The target is a Rad60/SUMO-like domain-containing protein from the mosquito Anopheles atroparvus, and the sequence used here may represent a single domain of it.

Target sequence: MVAIVCSDFPRKIVKVRNQDGFVVCFRTNPNRRFRRLMRVYCDRVGISRNSVHFRFAGKRIYRMDTMASTGMENGATIEVYKQYVFYQ

Starting minibinder, 63 residues: QDPSFSELDESSPAFQELFAVAKEYQPDLTAEEFRAAGDYFPLKDKNGNNVMILYDKDAEEDQ

The two are predicted to dock like this:
Amino acid sequence: MVAIVCSDFPRKIVKVRNQDGFVVCFRTNPNRRFRRLMRVYCDRVGISRNSVHFRFAGKRIYRMDTMASTGMENGATIEVYKQYVFYQ
Amino acid sequence: QDPSFSELDESSPAFQELFAVAKEYQPDLTAEEFRAAGDYFPLKDKNGNNVMILYDKDAEEDQ
């Protein structure tokens, strides 16, 4: 029996695209929660994390989700949307 | 110091995998050109949309 190293998952590429078509490409561990990726994205593009939400395949994803938990494969695209606000 | 691609060894998986992504957008890109970028490498897709290849060195240290 060969022991399997529990943390030995290859890194994958995930792309984050906003509504204007701007794309940021990340290399990430597919078991890592998106919390950091979302923070880094927002910091780099200069937006508040509260001003947007993220979706994959039409479904909202959250900071606790991972590529693995959401079924994303290498090269998957996350879409970024403006947060809907009733107050003006 | 801000992270940059020049901090990565060209043989590292992080460098090679990010460089490979950059070449999807610019097939004639050299490793020298890619390493010369600062915190990110800007590119255009086939439709003219902006693309950024981002290195996040702290991702290796988080959870």
């Amino acid at each position: 029996m060969v022991a399997i190293v529990c943390s030995d998952f290859p890194r994958k590429i995930v792309k984050v695209r906003n509504q204007d078509g701007f794309v940021v490409c990340f290399r990430t561990n597919p078991n890592r929660r998106f919390r950091r990726l979302m923070r880094v994205y927002c910091d780099r593009v200069g937006i508040s994390r509260n001003s947007v939400h993220f979706r994959f395949a039409g479904k909202r994803i959250y900071r606790m989700d991972t590529m693995a938990s959401t079924g994303m494969e290498n090269g998957a695209t996350i879409e970024v949307y403006k947060q809907y606000v009733f107050y003006q | 110091q801000d992270p940059s691609f020049s901090e990565l060894d060209e043989s590292s998986p992080a460098f090679q995998e990010l460089f490979a992504v950059a070449k999807e957008y610019q097939p004639d890109l050299t490793a020298e050109e890619f390493r010369a970028a600062g915190d990110y490498f800007p590119l255009k897709d086939k439709n003219g949309n902006n693309v950024m290849i981002l290195y996040d060195k702290d991702a290796e240290e988080d959870q």

The site centres on a target strand running from Gly21 to Arg27, which offers backbone hydrogen-bonding groups and the largely nonpolar side chains of Phe22, Val23, Val24, Cys25 and Phe26. Target Ile13 and Lys15 lie on a neighbouring strand. Around them the target places Arg11 and Arg32 in loops, and Arg36, Val40 and Arg44 on a helix.

The starting binder pairs its second strand, residues 49 to 54, with the central target strand. Its first helix meets target Ile13, Lys15, Cys25 and Arg27, while acidic residues near its C terminus reach the surrounding arginines.

All structures and changes in binding described here are computed, not measured. Each step applies one or more mutations to the working design, meaning the best design so far, and compares the variant with it. Mutations always refer to the binder.

In step 1, p.Leu54Asp makes predicted binding far weaker. Leu54, on the binder's second strand, rests against target Val24 and Phe26 and shares a backbone hydrogen bond with target Cys25. With aspartate there, the binder cannot be placed reliably on the target. The two side chains have a similar branched shape, so the likely problem is charge: a carboxylate must shed water to enter a nonpolar site and receives little in return. Leucine stays.

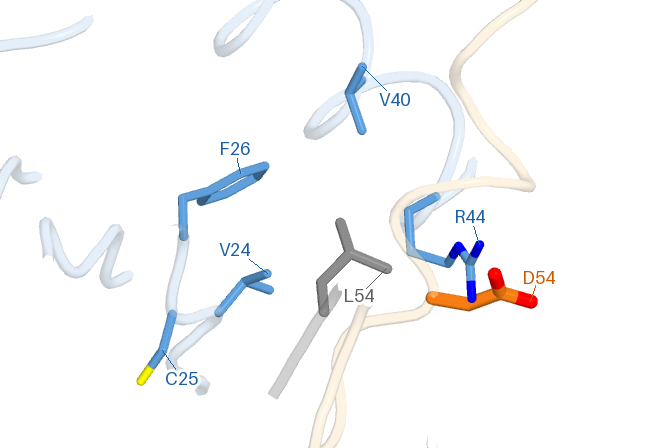
Binder mutation p.Leu54Asp is laid onto the earlier pose beside target Val24, Cys25 and Phe26, with the old side chain gray, the new one orange and target residues blue. Throughout, dashed lines are the polar contacts of just the one model drawn; only those that persist from model to model count as bonds in the text.

Step 2 tests p.Asp2Glu. Provided this mutation is present, the binder's hold is expected to loosen. Position 2 lies in the binder's N-terminal loop, where neither acid keeps a steady contact with the target. Elsewhere, binder Tyr40 gains a contact with target Arg44, but the contacts do not explain the decline. The mutation is not kept.

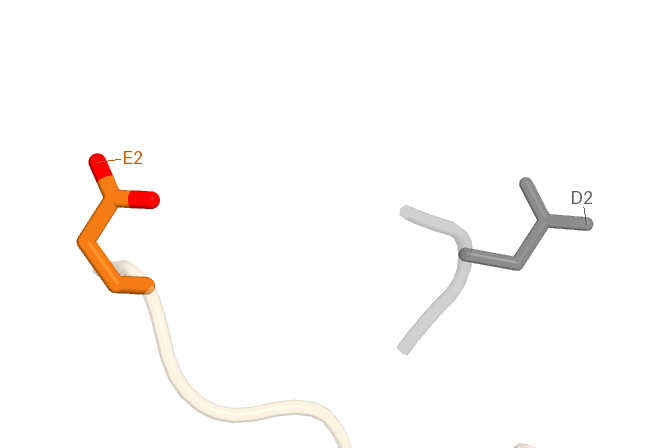
Binder mutation p.Asp2Glu is shown with the old binder laid onto the new pose and no target residue near enough to draw.

Step 3 combines p.Glu24Arg+p.Tyr40Phe+p.Gln63Leu. Summed up briefly, the prediction is far worse. Beforehand, Glu24 in the binder's first helix forms a salt bridge with target Lys15, Tyr40 in its first strand grazes target Arg44, and its terminal Gln63 has no steady partner. The variant yields no trustworthy model of the complex. Arginine at position 24 would turn an attraction into a repulsion, a plausible cause, although the three mutations cannot be separated. All are discarded.

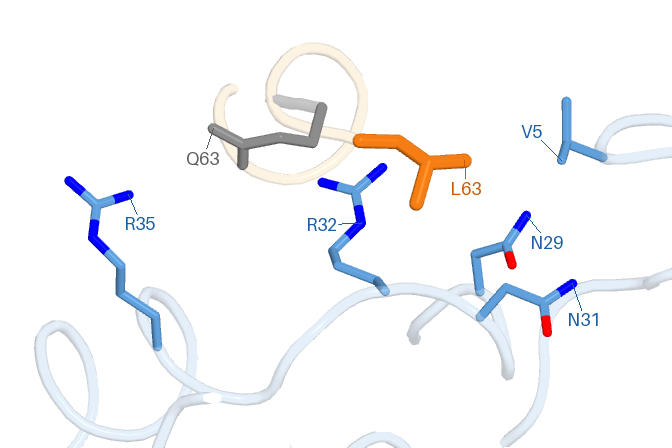
Binder mutation p.Gln63Leu is shown with target Val5, Asn29, Asn31, Arg32 and Arg35.

In step 4, p.Asp58Glu outperforms the working design in predicted binding. Position 58 belongs to the binder's third helix, and both acids lie against target Arg36 and form a salt bridge with it. Glutamate's extra methylene may let the charges meet with less strain, but the kinds of contact are unchanged and do not establish a reason. This variant becomes the working design.

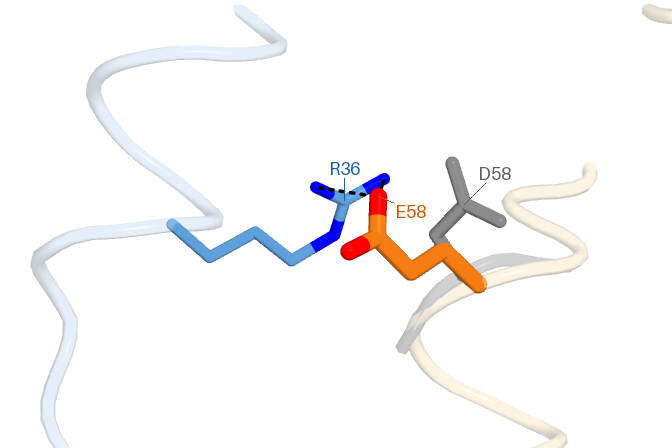
Binder mutation p.Asp58Glu is shown with target Arg36.

In step 5, p.Ala14Glu+p.Asn50Leu+p.Ile53Tyr makes modelled binding much weaker. Ala14, in the binder's first helix, only brushes target Arg27. On the pairing strand, binder Asn50 lies against target Phe22 and bonds to the backbone of target Val23, while binder Ile53 covers target Cys25. No dependable arrangement emerges after mutation. Tyrosine may be too bulky for the space over that cysteine, but either companion mutation could contribute. The set is dropped.

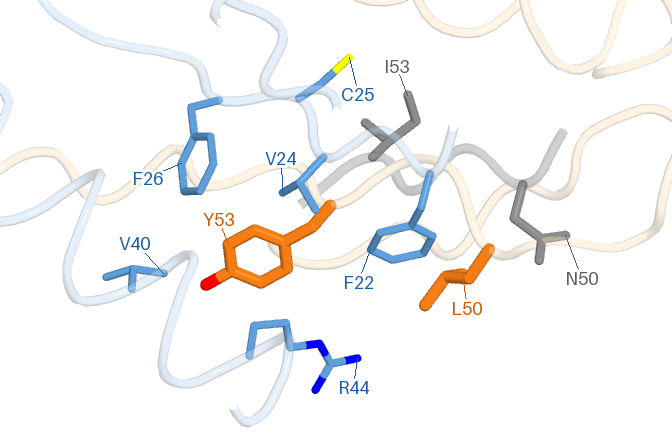
Binder mutations p.Asn50Leu+p.Ile53Tyr are shown with target Phe22, Val24, Cys25 and Phe26.

Step 6 introduces p.Val21Ile+p.Asn50Gln+p.Glu60Thr. With these present, the computed hold loosens greatly. Binder Val21, in the first helix, fits against target Ile13 and Cys25, binder Asn50 meets target Phe22, and binder Glu60, in the third helix, pairs with target Arg27. The variant's position on the target is uncertain. Two contacting side chains grow and a charge disappears, so crowding, a lost salt bridge or both could be responsible. The working design is unchanged.

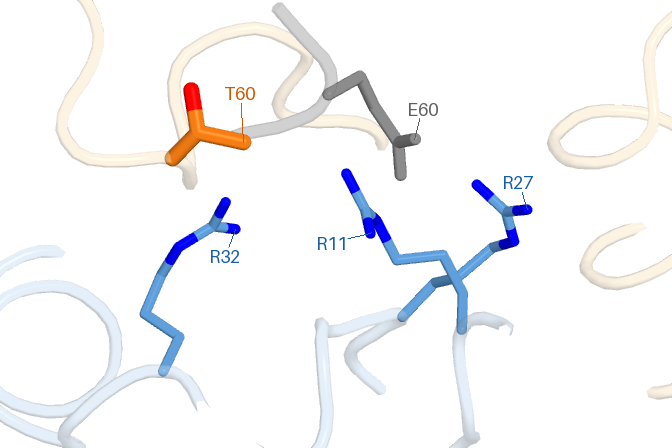
Binder mutation p.Glu60Thr is laid onto the earlier pose beside target Arg11, Arg27 and Arg32.

Step 7 applies p.Leu54Asp to the design carrying Glu58. In short, the predicted result is far worse. Leucine's contacts with target Val24 and Phoe26 again give way to a complex that cannot be modelled with confidence. The gain at binder position 58 evidently cannot offset a charge on this part of the strand, and leucine is retained.

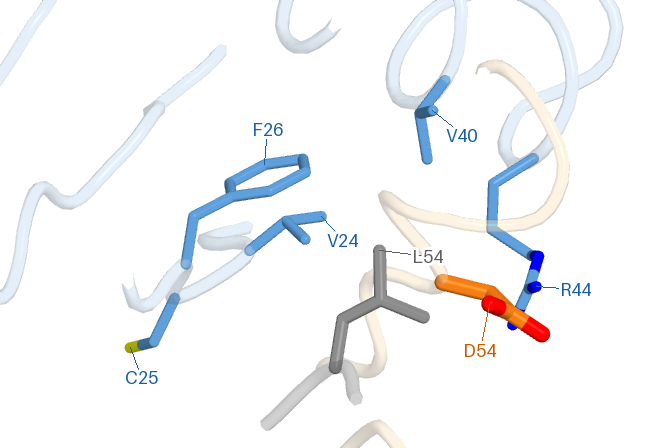
Binder mutation p.Leu54Asp is laid onto the earlier pose beside target Val24, Phe26, Val40 and Arg44.

In step 8, p.Asn50Thr is predicted to underperform the working design. Threonine preserves both the contact with target Phe22 and the backbone hydrogen bond with target Val23, and binder Asp56 gains packing against target Arg36. Threonine also generally suits strands, so neither the contacts nor that rule of thumb accounts for the loss. Asparagine stays.

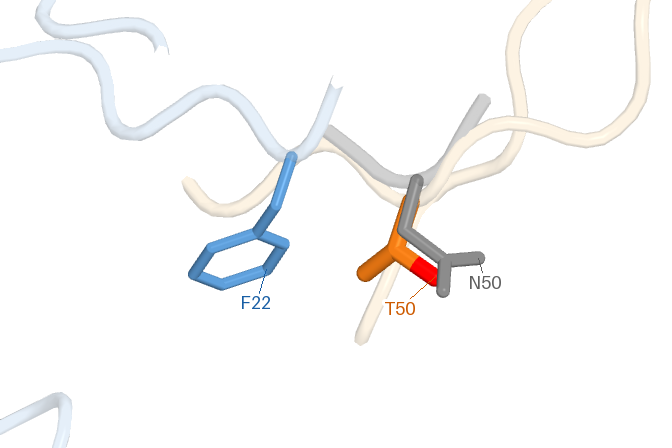
Binder mutation p.Asn50Thr is shown with target Phe22.

In step 9, p.Glu24Thr+p.Asp56Gln+p.Glu58Ala makes computed binding far weaker. Three binder acids become neutral: Glu24, which pairs with target Lys15, and the loop residue Asp56 and helical Glu58, which both pair with target Arg36. The variant has no reliable docked structure. Losing so much charge complementarity to a basic surface is probably costly, though no single acid is shown to be essential. None of the mutations is kept.

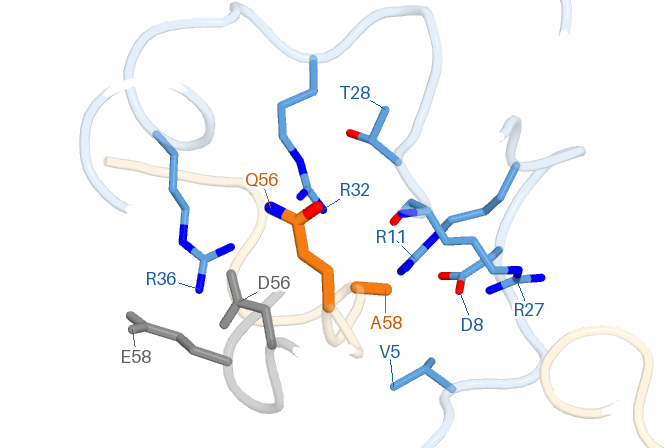
Binder mutations p.Asp56Gln+p.Glu58Ala are shown with target Arg11, Arg27, Arg32 and Arg36.

Step 10 tests p.Asn50Asp. With this mutation in place, the binder's hold is expected to stay about the same. Aspartate has nearly the shape of asparagine, and it keeps the contact with target Phe22 and the backbone bond to target Val23. Taken with the threonine result, this suggests that shape matters more than charge at binder position 50. The working design keeps asparagine.

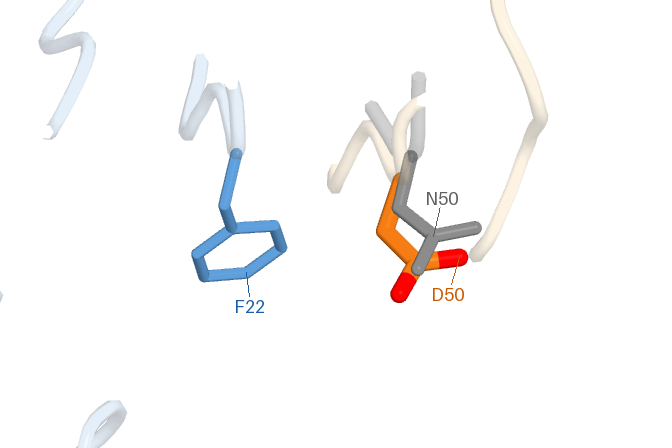
Binder mutation p.Asn50Asp is shown with target Phe22.

Step 11 tests p.Val51Phe. Put briefly, the modelled outcome is much worse. Binder Val51 sits within the pairing strand against target Val23, whereas the phenylalanine variant cannot be positioned with confidence. Both side chains are hydrophobic, which points to size or shape: an aromatic ring may not fit where compact valine does, and could push the paired backbones apart. Valine stays.

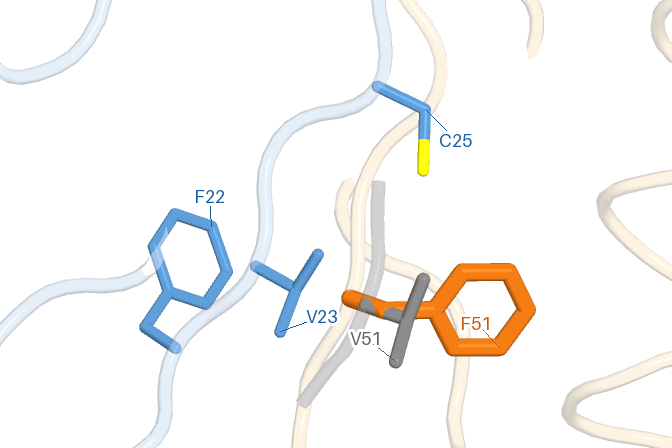
Binder mutation p.Val51Phe is shown with target Phe22, Val23 and Cys25.

In step 12, p.Leu18Gln roughly matches the working design in predicted binding. Both side chains project from the binder's first helix and lie against target Arg27. Arginine has an aliphatic stem and a polar tip, which may explain why it accepts either neighbour. With no clear gain, leucine is retained.

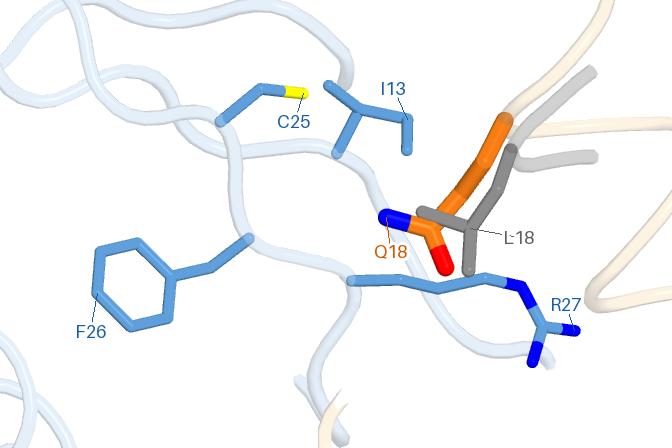
Binder mutation p.Leu18Gln is shown with target Ile13, Cys25, Phe26 and Arg27.

In step 13, p.Asp2Glu+p.Glu17Asp+p.Glu58Ala makes predicted binding far stronger. Binder position 2 still has no steady partner. In the binder's first helix, Asp17 maintains the packing and salt bridge that glutamate makes with target Arg27. Binder Ala58 gives up the salt bridge to target Arg36 and scarcely reaches it.

The shorter acid at position 17 may lose less freedom on binding, and alanine may stabilize the third helix while binder Asp56 continues to pair with target Arg36. These are inferences, and no mutation can be credited alone. Indeed, p.Asp2Glu is unfavorable by itself in step 2, and p.Glu58Ala belongs to the unfavorable set of step 9, where Asp56 is also replaced. All three mutations pass into the new working design.

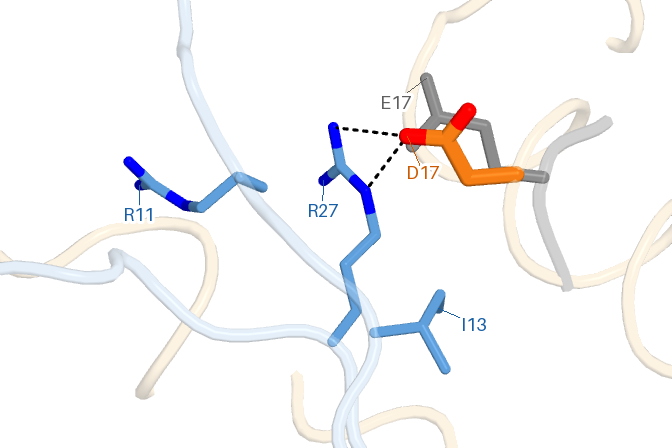
Binder mutation p.Glu17Asp is shown with target Arg11, Ile13 and Arg27.

Step 14 introduces p.Asn50Thr+p.Leu54Asp+p.Ala58Asp. Provided these are present, the predicted hold loosens sharply. In the working design, binder Leu54 now touches target Arg44 as well as Val24 and Phe26, while binder Asn50 meets target Phe22 and binder Ala58 skims target Arg36. The variant has no credible placement. This resembles p.Leu54Asp alone, which may be sufficient to explain it. The set is discarded.

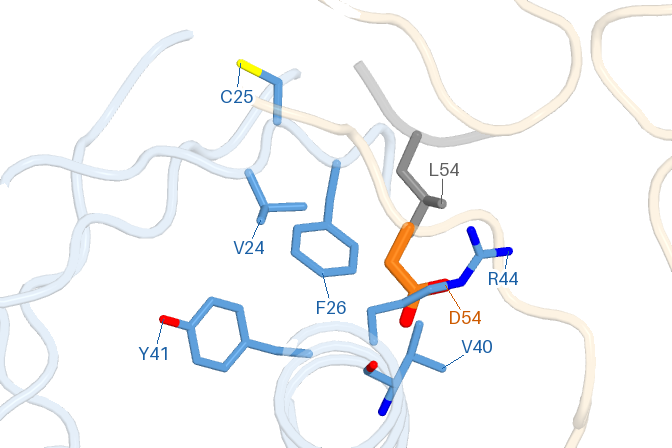
Binder mutation p.Leu54Asp is laid onto the earlier pose beside target Val24, Phe26, Tyr41 and Arg44.

Step 15 combines p.Thr30Ser+p.Asn50Thr+p.Ala58Asp. The computed verdict, in brief, is far worse. Binder loop position 30 has no lasting target contact before or after, and binder Thr50 keeps the contacts with target Phe22 and Val23. Binder Asp58 restores a salt bridge to target Arg36, but the working design's salt bridge between binder Asp39 and target Arg44 disappears. That loss may contribute, as may the threonine already disfavored in step 8. Gaining an ion pair thus does not guarantee a better interface, and the set is dropped.

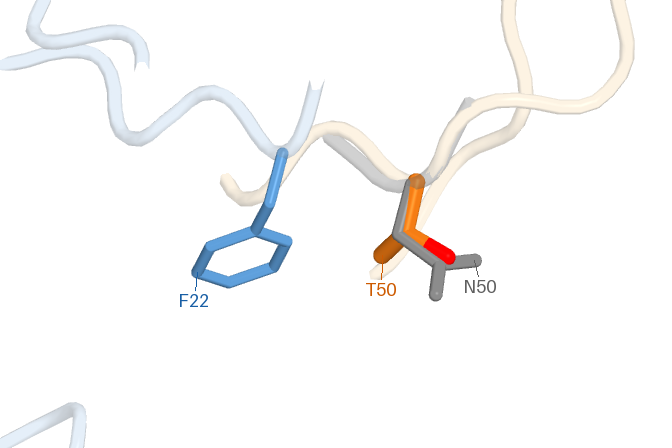
Binder mutation p.Asn50Thr is shown beside target Phe22.

In step 16, p.Glu10Ile+p.Asp39Pro+p.Asn50Thr falls far below the working design in modelled binding. Binder loop position 10 makes no steady contact with either side chain, and Thr50 again preserves the strand pairing. In another binder loop, Pro39 replaces the salt bridge to target Arg44 with a glancing contact. Binder Met52 gains target Arg44 and loses target Val24, and binder Leu18 loses target Arg27. Proline both removes a charge and restricts the backbone, which might account for these wider shifts, but its effect is not isolated. The working design stands.

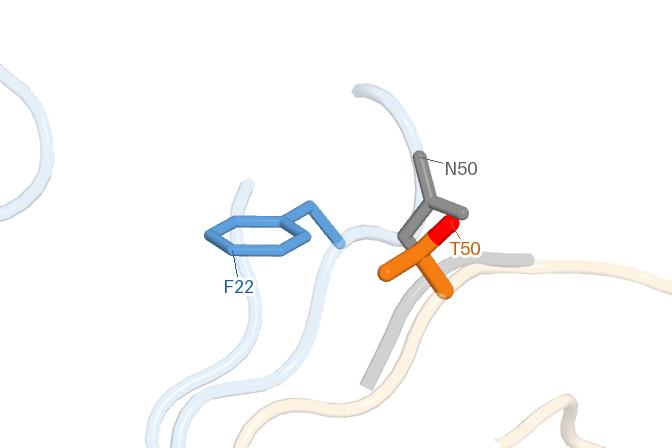
Binder mutation p.Asn50Thr is drawn with target Phe22.

In step 17, p.Asp9Ser+p.Leu54Asp+p.Ala58Asp makes expected binding much weaker. Of the binder residues replaced, the loop residue Asp9 has no steady partner and Ala58 hardly meets target Arg36, whereas Leu54 lies against target Val24, Phe26 and Arg44. No reliable complex results, and the charge at position 54 is again the likeliest cause. Nothing is carried forward.

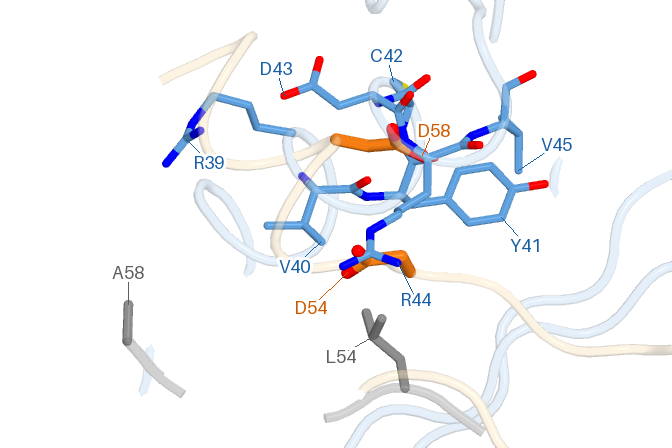
Binder mutations p.Leu54Asp+p.Ala58Asp are laid onto the earlier pose beside target residues Arg39 to Val45.

Step 18 introduces p.Asp17Ala+p.Asp39Ser+p.Met52Ile. With these present, the hold is predicted to loosen greatly. Binder Ala17 loses the salt bridge to target Arg27 and only brushes it, and binder Ser39 no longer engages target Arg44. On the pairing strand, binder Ile52 keeps methionine's packing with target Phe22 and Val24 and its backbone bonds with target Val23 and Cys25, and it also reaches target Arg44. The lost salt bridges are therefore the more apparent explanation, although a cost from isoleucine cannot be excluded. The set is rejected.

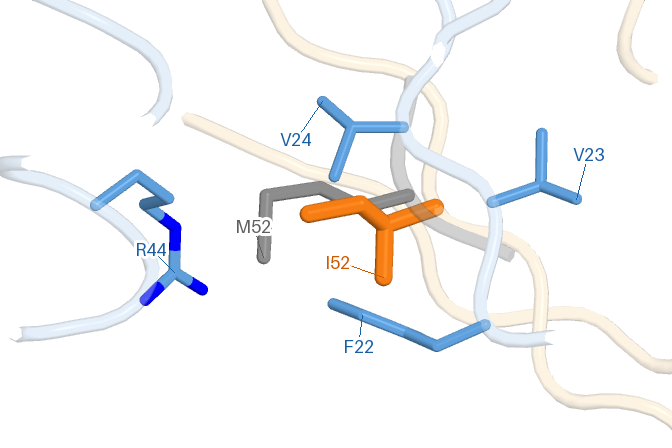
Binder mutation p.Met52Ile is shown with target Phe22, Val23, Val24 and Arg44.

Step 19 applies p.Leu54Asp alone to the working design. Summed up, the prediction is far worse. Without leucine against target Val24, Phe26 and Arg44, the binder once more has no dependable position. The same result in three backgrounds supports the inference that this nonpolar patch cannot accommodate a carboxylate. Leucine stays.

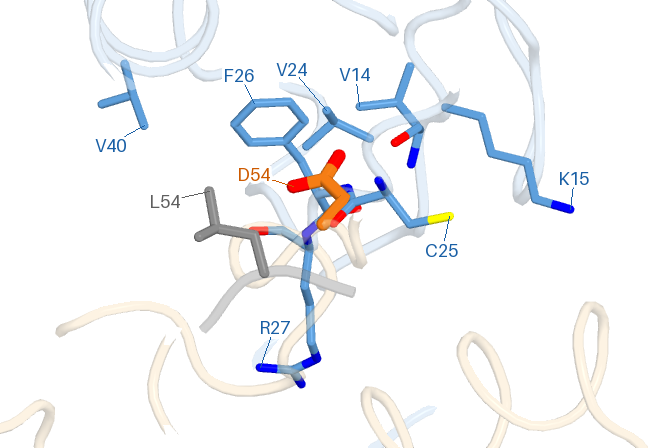
Binder mutation p.Leu54Asp is laid onto the earlier pose beside target Val24, Cys25, Phe26 and Val40.

The best design overall is the one from step 13. It differs from the start by p.Asp2Glu+p.Glu17Asp+p.Asp58Ala, its predicted binding is far better, and its interface is modelled with confidence.

Final sequence: QEPSFSELDESSPAFQDLFAVAKEYQPDLTAEEFRAAGDYFPLKDKNGNNVMILYDKAAEEDQ

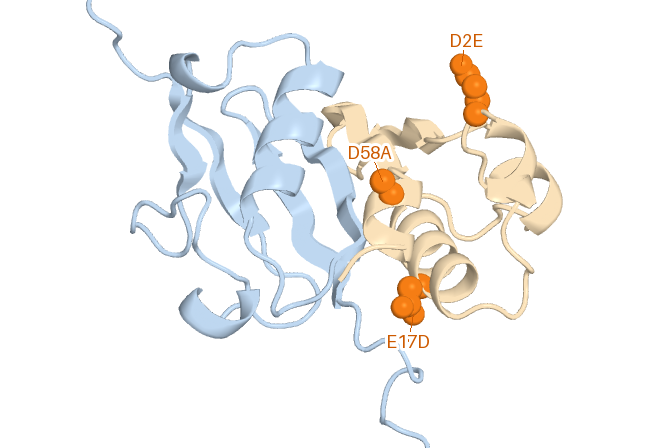
The final complex is shown with the target pale blue, the binder pale orange and the side chains that differ from the start as orange spheres.

For this target, the predictions favor a binder strand whose backbone, at positions 50, 52 and 54, pairs with target Val23 and Cys25. Its best-supported side chains are a compact valine at 51 against target Val23 and a nonpolar leucine at 54 against target Val24 and Phe26. Binder Met52, Ile53 and Val21 complete the hydrophobic contact, although none is tested alone. Binder position 50 accepts asparagine or aspartate, and position 18 accepts leucine or glutamine.

Around that core, the predictions favor acids facing the target's basic residues: binder Asp17 and Glu60 at target Arg27, binder Glu24 at target Lys15, binder Asp39 at target Arg44, and binder Asp56 at target Arg36. The evidence for these pairs comes from combined mutations, and not every salt bridge is needed, since the best design has alanine at 58. The predictions argue against aspartate at 54, a bulky ring at 51, threonine at 50, and the removal of several surrounding acids at once.